Antibody Fv variants against Burkholderiales adenylate kinase

The target is adenylate kinase from Burkholderiales: MTLFVSGVHAVGKTFVLGPVCKALRVRHATASQLIKEQRNLANWTVSRQVDDIEENQQALIAAVSRLADAEIPVVLDGHFVLRRGAGVHERIGVDTYVQLKIEGVLLLEAPTATVEERLRQRGDTTWTSSEIEAFSKMEREQAEHVCRQLNLPLVRLCTPTEFEVRDALTKLLRM

The starting Fv, numbered sequentially along each chain, is: VH: QVQLVQSGAEVKKPGASVKVSCKAFGYNFLEGALHWVRQAPGQGLEWVGWIRPIDGKTNYAQKFQGRVTMTRDTSISTAYMELSRLRSDDTAVYYCARLANSNSEEAIWGQGTMVTVSS VL: DIQMTQSPSSVSASVGDRVTIACRASESIFDLLNWYQQRPGKAPQLLIYAATNLGSGVPSRFSGSGSGTDFTLTINSLQPEDFATYYCQQRFSNPYTFGGGTKLEIK

Structure prediction before any mutation:
Amino acid sequence: MTLFVSGVHAVGKTFVLGPVCKALRVRHATASQLIKEQRNLANWTVSRQVDDIEENQQALIAAVSRLADAEIPVVLDGHFVLRRGAGVHERIGVDTYVQLKIEGVLLLEAPTATVEERLRQRGDTTWTSSEIEAFSKMEREQAEHVCRQLNLPLVRLCTPTEFEVRDALTKLLRM
Amino acid sequence: QVQLVQSGAEVKKPGASVKVSCKAFGYNFLEGALHWVRQAPGQGLEWVGWIRPIDGKTNYAQKFQGRVTMTRDTSISTAYMELSRLRSDDTAVYYCARLANSNSEEAIWGQGTMVTVSS
Amino acid sequence: DIQMTQSPSSVSASVGDRVTIACRASESIFDLLNWYQQRPGKAPQLLIYAATNLGSGVPSRFSGSGSGTDFTLTINSLQPEDFATYYCQQRFSNPYTFGGGTKLEIK
């Protein structure tokens, strides 16, 4: 089983998911971690010249397929929209999530002001308030689109407690 | 415009099988899932299962597991539900539907197919 | 399986009345609940999705509320065409179970 957890940068996703997944005894993995690991395998190749985004998607699909073959349940921490640069956003197509075999989605959201403050505390000054709002809207819209197309449950939580995240993941894992 | 058109009524004997078709018009058949829902005479709605046309994935209610098979033919935008080893309590109107999920305002139901199982 | 309990099983009301129909899930379904209307001899039609959102073309006299386990459909100022059977359905977990229905009859 693979569950997908998304949310904009600095929504607090990784901070909350680590302890929750440890308590539930399920694998927490970020998309970027799995991509990095997969692209560093000695036998990793692509069938033709592709850009880094397409190669990353192929690497993610390969990594998740290896975990599925080993029957390891995964909480995959990732995004529906890529930030290619300040103000430059790209939606990830539905076919990627078909190939990832996603069975449910948890979307973590936070108010724009909260996200902005957390980014500032990390020293990331590359985001404007308007870009945070636009990216958050696009992330939600793409999550909704993918879940509609694939008939997947989409649970949305705004500024959730650790208990609320654990409760939602527990219910999604038992589906 | 947008519609689901089902095959006609059927009368079957116990132990037989029935295959109901559902043809989609006016929307992209690969988007979403098609659900099958039945309603016995004078009774409520009962969910049978769904099929996802993009990859053919299915999910069935446990009471139908082993007796129901859902398929689709994407070339003619048509879904099928086959129910085997029919019993008298399978007598119902069978609907195909594109049901709203948590994030979609669209829902479309077929006209229904009466399946009568009698000895 | 998640059981969906509707109440009342039937209700009598007059044109212009305000009616509420309750639906309770046996466990939390978040806001993943739909409401349907079925007129006699017709296929069901969507009224409400995700507990509170009006389906396409649904009159504003219909509204939904609730989350978790307890949900309500409200019909303000009943019209003659609103006399029908109403069903809730959870969309969180397979099997996507329906409530038993509420028949709304003219008084």

All structures and binding effects described here are computed predictions rather than measurements.

Trial 1 combines heavy-chain G32->D and R52->M, and is predicted to bind far worse than the start. Originally, G32 in CDR-H1 forms a backbone-to-backbone hydrogen bond with target Q149, while R52 in CDR-H2 lies against target L150 and hydrogen-bonds to its backbone. The variant has no reliable binding pose. Methionine cannot replace the arginine's bond, although either swap could be responsible.

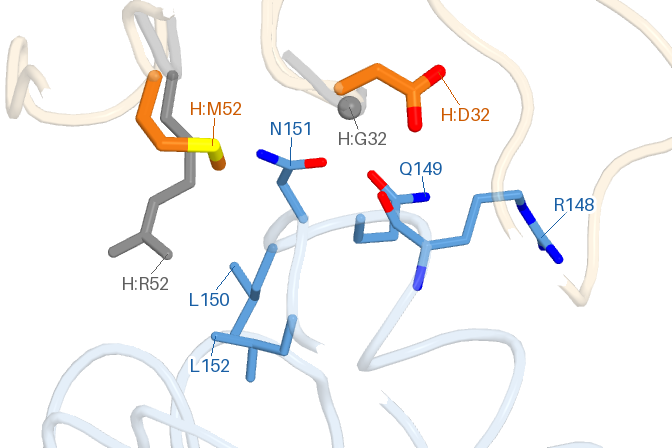
Heavy-chain G32->D and R52->M are overlaid on the earlier pose near target Q149 and L150, with old side chains gray, new ones orange and target residues blue. Throughout, dashed lines are the polar contacts of just the one model drawn; the text counts only contacts that most of the models share.

Trial 2, heavy-chain R52->W alone, ranks far worse than the start. The complex cannot be modelled with confidence, suggesting that the helix end at target L150 favors a flexible hydrogen-bond donor over a rigid, bulky ring.

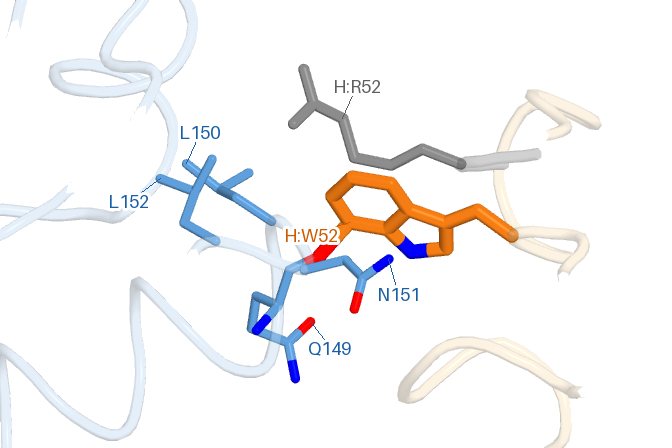
Heavy-chain R52->W is shown beside target Q149 to L152.

In trial 3, heavy-chain E31->T and N103->Y with light-chain S28->W give what is expected to be a far weaker binder. The original residues touch target Q149, E144 and K171, respectively, and N103 also bonds to the E144 backbone. The new rings may crowd the interface, but no dependable pose emerges to show this.

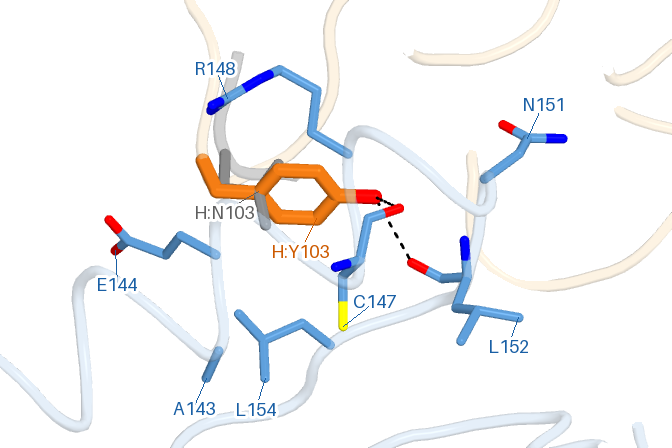
Heavy-chain N103->Y appears with target E144, C147 and R148.

Trial 4 makes heavy-chain E31->D with light-chain F30->W and S93->L, and ranks far worse. Beforehand, E31 meets target Q149, S93 grazes target M175, and F30 in CDR-L1 covers target V155, A168 and K171. Tryptophan may fit that largely nonpolar patch poorly, though the pose is uncertain and no swap is isolated.

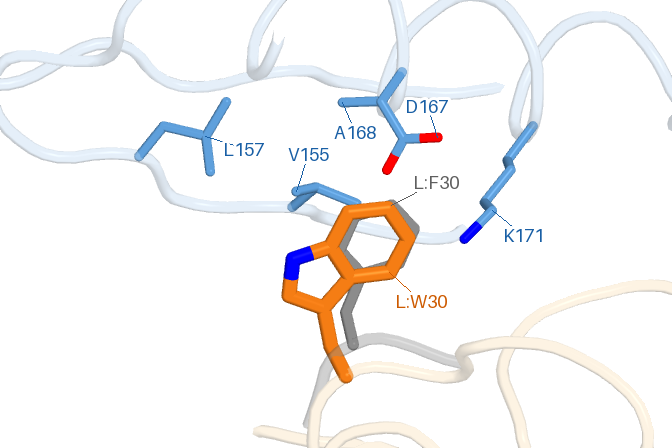
Light-chain F30->W is drawn with target V155, A168 and K171.

Trial 5, heavy-chain S102->I with light-chain S93->N, is predicted to bind far worse. The serines only brush target L154 and M175, respectively, and the variant cannot be placed reliably, so the contacts leave this loss unexplained.

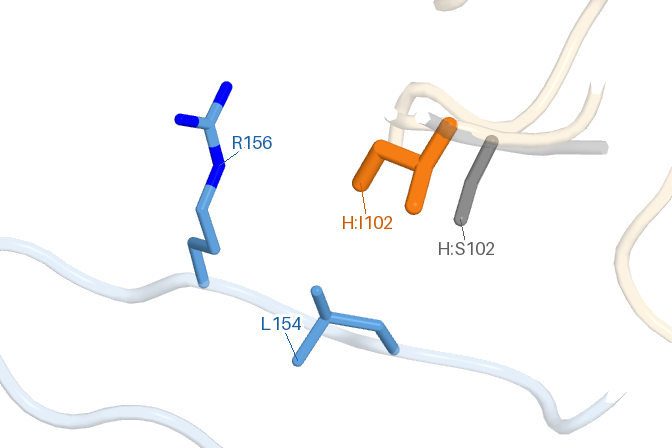
Heavy-chain S102->I is shown near target L154 and R156.

Trial 6 joins heavy-chain G32->Y and N101->S to light-chain F30->A, and ranks worse than the start. Y32 rests on target R148, and the backbone bond to target Q149 passes to heavy-chain L30. However, S101 loses the asparagine's bond to the target C147 backbone and its contact with R148, while neighboring heavy-chain N103 and S104 lose interactions too. A30 merely grazes target K171. Shrinking these two side chains probably costs more than the tyrosine adds.

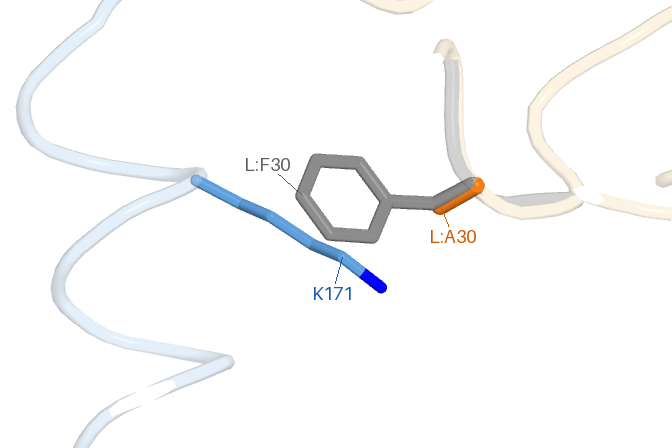
Light-chain F30->A appears near target K171, with the old binder overlaid on the new pose.

With light-chain D31->I and R91->K, trial 7 is expected to be a much weaker binder. D31 has no stable target contact, whereas R91 in CDR-L3 hydrogen-bonds to target N151. Disturbing that bond may matter, but without a trustworthy pose the cause remains open.

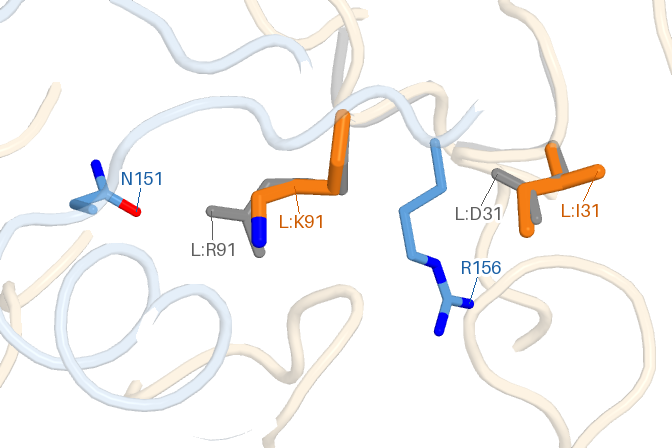
Light-chain D31->I and R91->K are overlaid on the earlier pose near target N151 and R156.

Trial 8 pairs heavy-chain S102->V with light-chain I29->V and ranks better, becoming the best design so far. Where serine only brushed target L154, V102 in CDR-H3 sits against both L154 and E144. Heavy-chain E106 gains a salt bridge to target R148 and light-chain L32 reaches target P153, although heavy-chain N103 loses its bond to the E144 backbone. Since V29 makes no steady contact, the added nonpolar surface of V102 is the likelier, though unproven, cause.

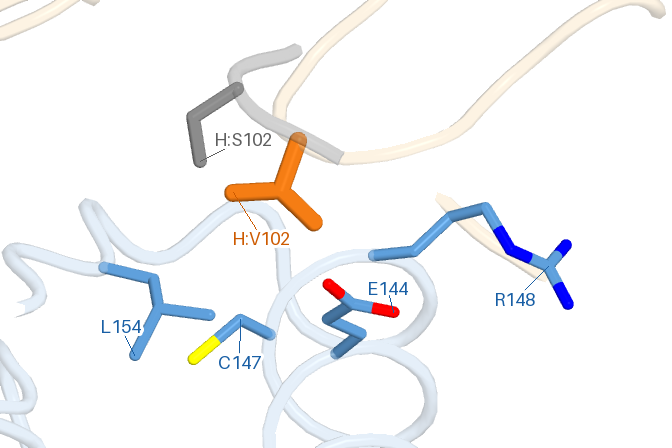
Heavy-chain S102->V is drawn among target E144, C147, R148 and L154.

Trial 9 adds heavy-chain G32->Y alone, is predicted to bind better, and is carried forward. The ring lies against target R148, whose long, flat-ended side chain suits an aromatic partner. Heavy-chain L30 takes over the backbone bond to target Q149, and heavy-chain W50 meets target N151. These gains apparently outweigh the loss of heavy-chain E31's packing and E106's salt bridge, and the result points to the other swaps as the problem in trial 6.

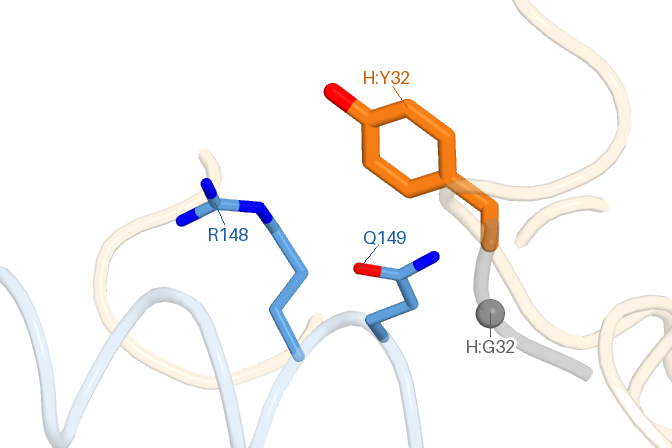
Heavy-chain G32->Y is shown with target R148 and Q149.

Trial 10, light-chain F30->Y, ranks far worse than the best design so far. Tyrosine keeps the phenylalanine's contacts and adds a hydrogen bond to target D167. Light-chain E27 gains a salt bridge to target R174, while light-chain L32 leaves target P153. These contacts do not readily explain so large a drop; the hydroxyl may be costly to remove from water, or may shift the loop.

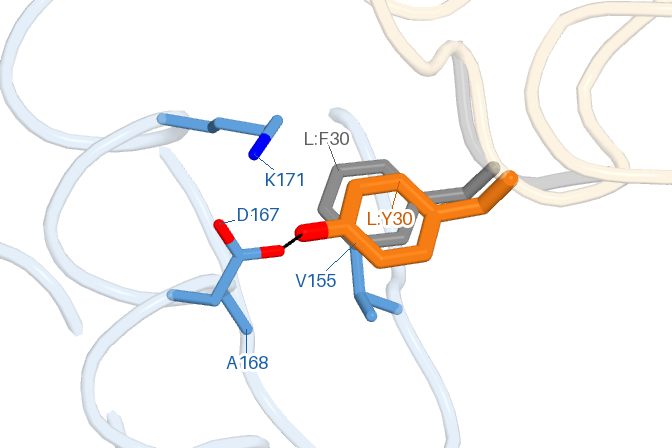
Light-chain F30->Y appears with target V155, D167, A168 and K171.

Trial 11, light-chain T52->S, ranks about the same and is not kept. Neither residue at this CDR-L2 position makes a lasting target contact, which is consistent with the methyl group mattering little.

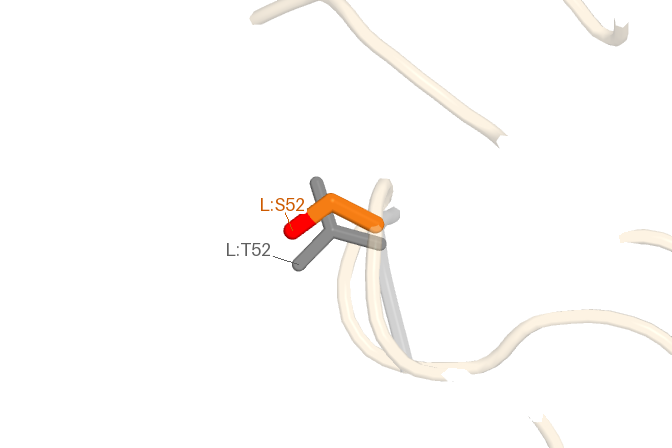
Light-chain T52->S has no target residue close enough to draw.

Trial 12 combines heavy-chain L30->T with light-chain R91->H and P95->L, and is expected to be a stronger binder, so all three swaps are kept. T30 preserves the backbone bond to target Q149, and L95, like the proline, has no steady contact. H91 gives up the bond to target N151 and only skims P153, but light-chain Y96 now bonds to N151. Heavy-chain N101 moves its hydrogen bond from the backbone of target C147 to that of R148. The gain may come from the loops resettling, and no single swap can be credited.

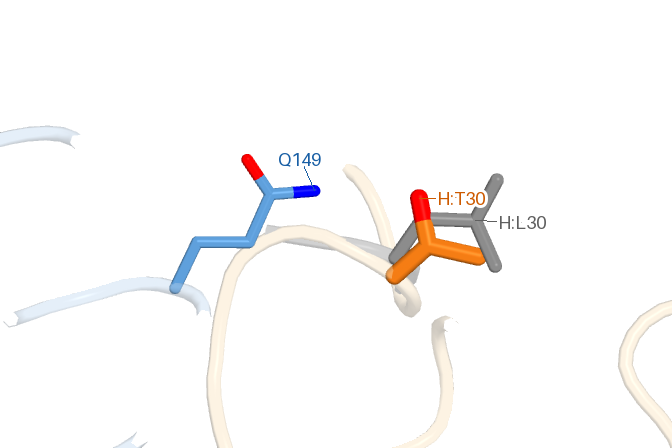
Heavy-chain L30->T is shown beside target Q149.

In trial 13, heavy-chain A33->F is predicted to bind far worse. The alanine's methyl group sits against target N151, and the variant finds no convincing pose. There is probably no room for a ring here.

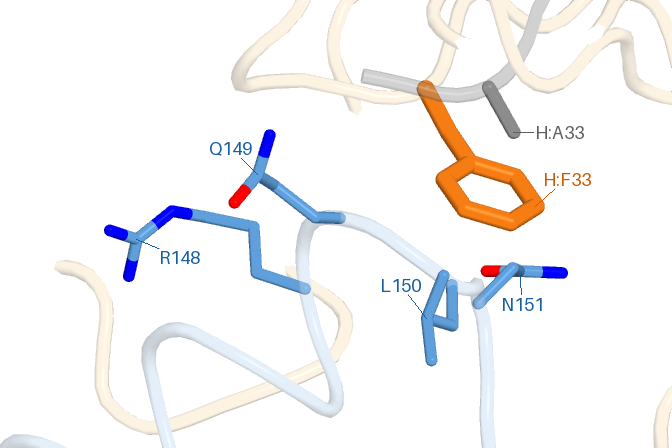
Heavy-chain A33->F is drawn with target R148 to N151.

Trial 14 makes heavy-chain A33->D and R52->S with light-chain Y96->A, and ranks far worse. The swaps put a charge where alanine met target N151 and remove the side chains that bonded to target L150 and N151. No reliable pose results, and any of the three could contribute.

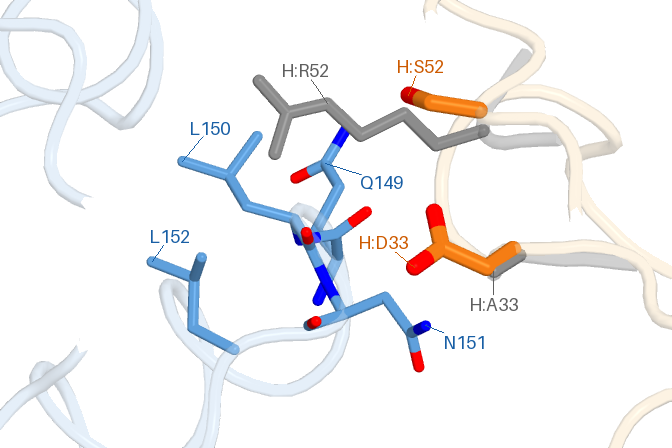
Heavy-chain A33->D and R52->S are overlaid on the earlier pose near target L150 and N151.

Trial 15, heavy-chain V102->I with light-chain Y96->W, is predicted to bind about equally well and is not adopted. Isoleucine loses contact with target C147 but keeps E144, L154 and the backbone bond to R148. Tryptophan rests against target N151 instead of hydrogen-bonding to it. Both seem tolerated, unless their effects cancel, so the loss in trial 5 may reflect light-chain S93->N or the earlier background.

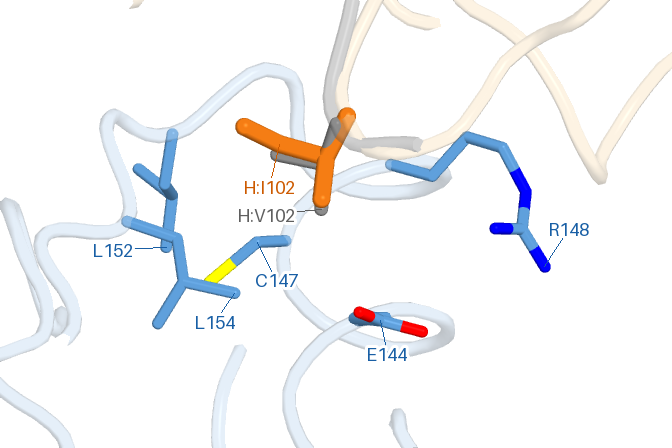
Heavy-chain V102->I appears among target E144, C147, R148 and L154.

With light-chain F30->W, L32->V and F92->I, trial 16 is expected to be a far weaker binder. W30 keeps its patch and reaches target L157, but V32 loses target P153 and light-chain S28 leaves target K171. F92 in CDR-L3 had nestled among target V155, K171, L172 and M175, whereas isoleucine makes only glancing contacts. New salt bridges to target E103 and K171 do not appear to make up for the lost nonpolar packing.

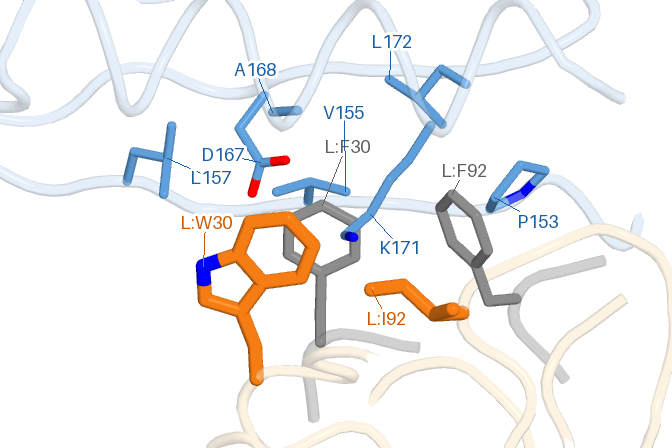
Light-chain F30->W and F92->I are shown with target V155, L157, K171 and L172.

Trial 17 combines heavy-chain E31->V and W50->Y with light-chain S93->W, and ranks far worse. V31 stays peripheral, and Y50 retains contact with target N151. W93 presses against target L172 and R174, and heavy-chain V102 adds packing on target R148, but light-chain F92 loses target M175. The bulky W93 may disturb its neighbor, although the swaps are not separated.

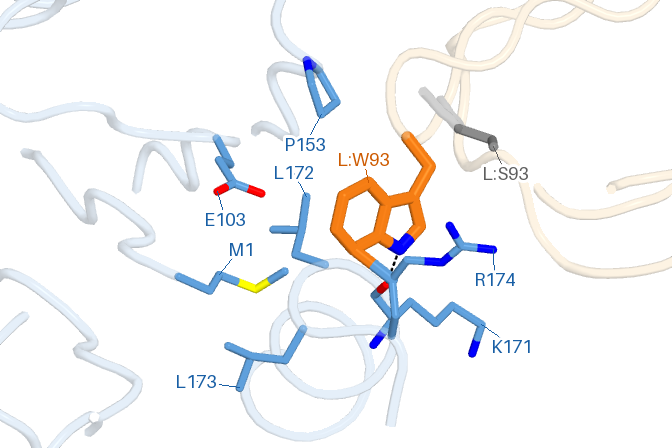
Light-chain S93->W is drawn near target K171, L172 and R174.

The best design overall comes from trial 12 and is predicted to bind far better than the start, with a confidently modelled interface. It carries heavy-chain L30->T, G32->Y and S102->V, and light-chain I29->V, R91->H and P95->L.

Its sequence is: VH: QVQLVQSGAEVKKPGASVKVSCKAFGYNFTEYALHWVRQAPGQGLEWVGWIRPIDGKTNYAQKFQGRVTMTRDTSISTAYMELSRLRSDDTAVYYCARLANVNSEEAIWGQGTMVTVSS VL: DIQMTQSPSSVSASVGDRVTIACRASESVFDLLNWYQQRPGKAPQLLIYAATNLGSGVPSRFSGSGSGTDFTLTINSLQPEDFATYYCQQHFSNLYTFGGGTKLEIK

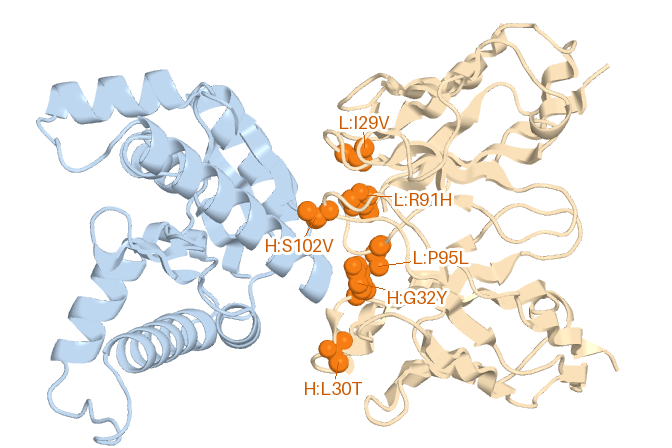
The final complex shows the target in pale blue and the binder in pale orange, with side chains that differ from the start as orange spheres.

The predictions favor a heavy chain that holds the target helix from E144 to L150 and the loop beyond it. This means an aromatic at position 32 against target R148, a small residue at 33 beside target N151, arginine at 52 for the target L150 backbone, and a branched nonpolar residue at 102 against target L154. Heavy-chain N101 and light-chain Y96 supply hydrogen bonds around target N151, though tryptophan appears acceptable at the latter position. On the light chain, the predictions favor phenylalanine at 30 and probably at 92, with leucine at 32, covering target P153, V155 and the helix around K171. They disfavor bulk at heavy-chain 33, replacing heavy-chain R52, and even an added hydroxyl on light-chain F30. Every variant that enlarges light-chain S93 also ranks far worse, though always alongside other swaps. Extra hydrogen bonds or salt bridges do not ensure better predicted binding when existing packing is lost.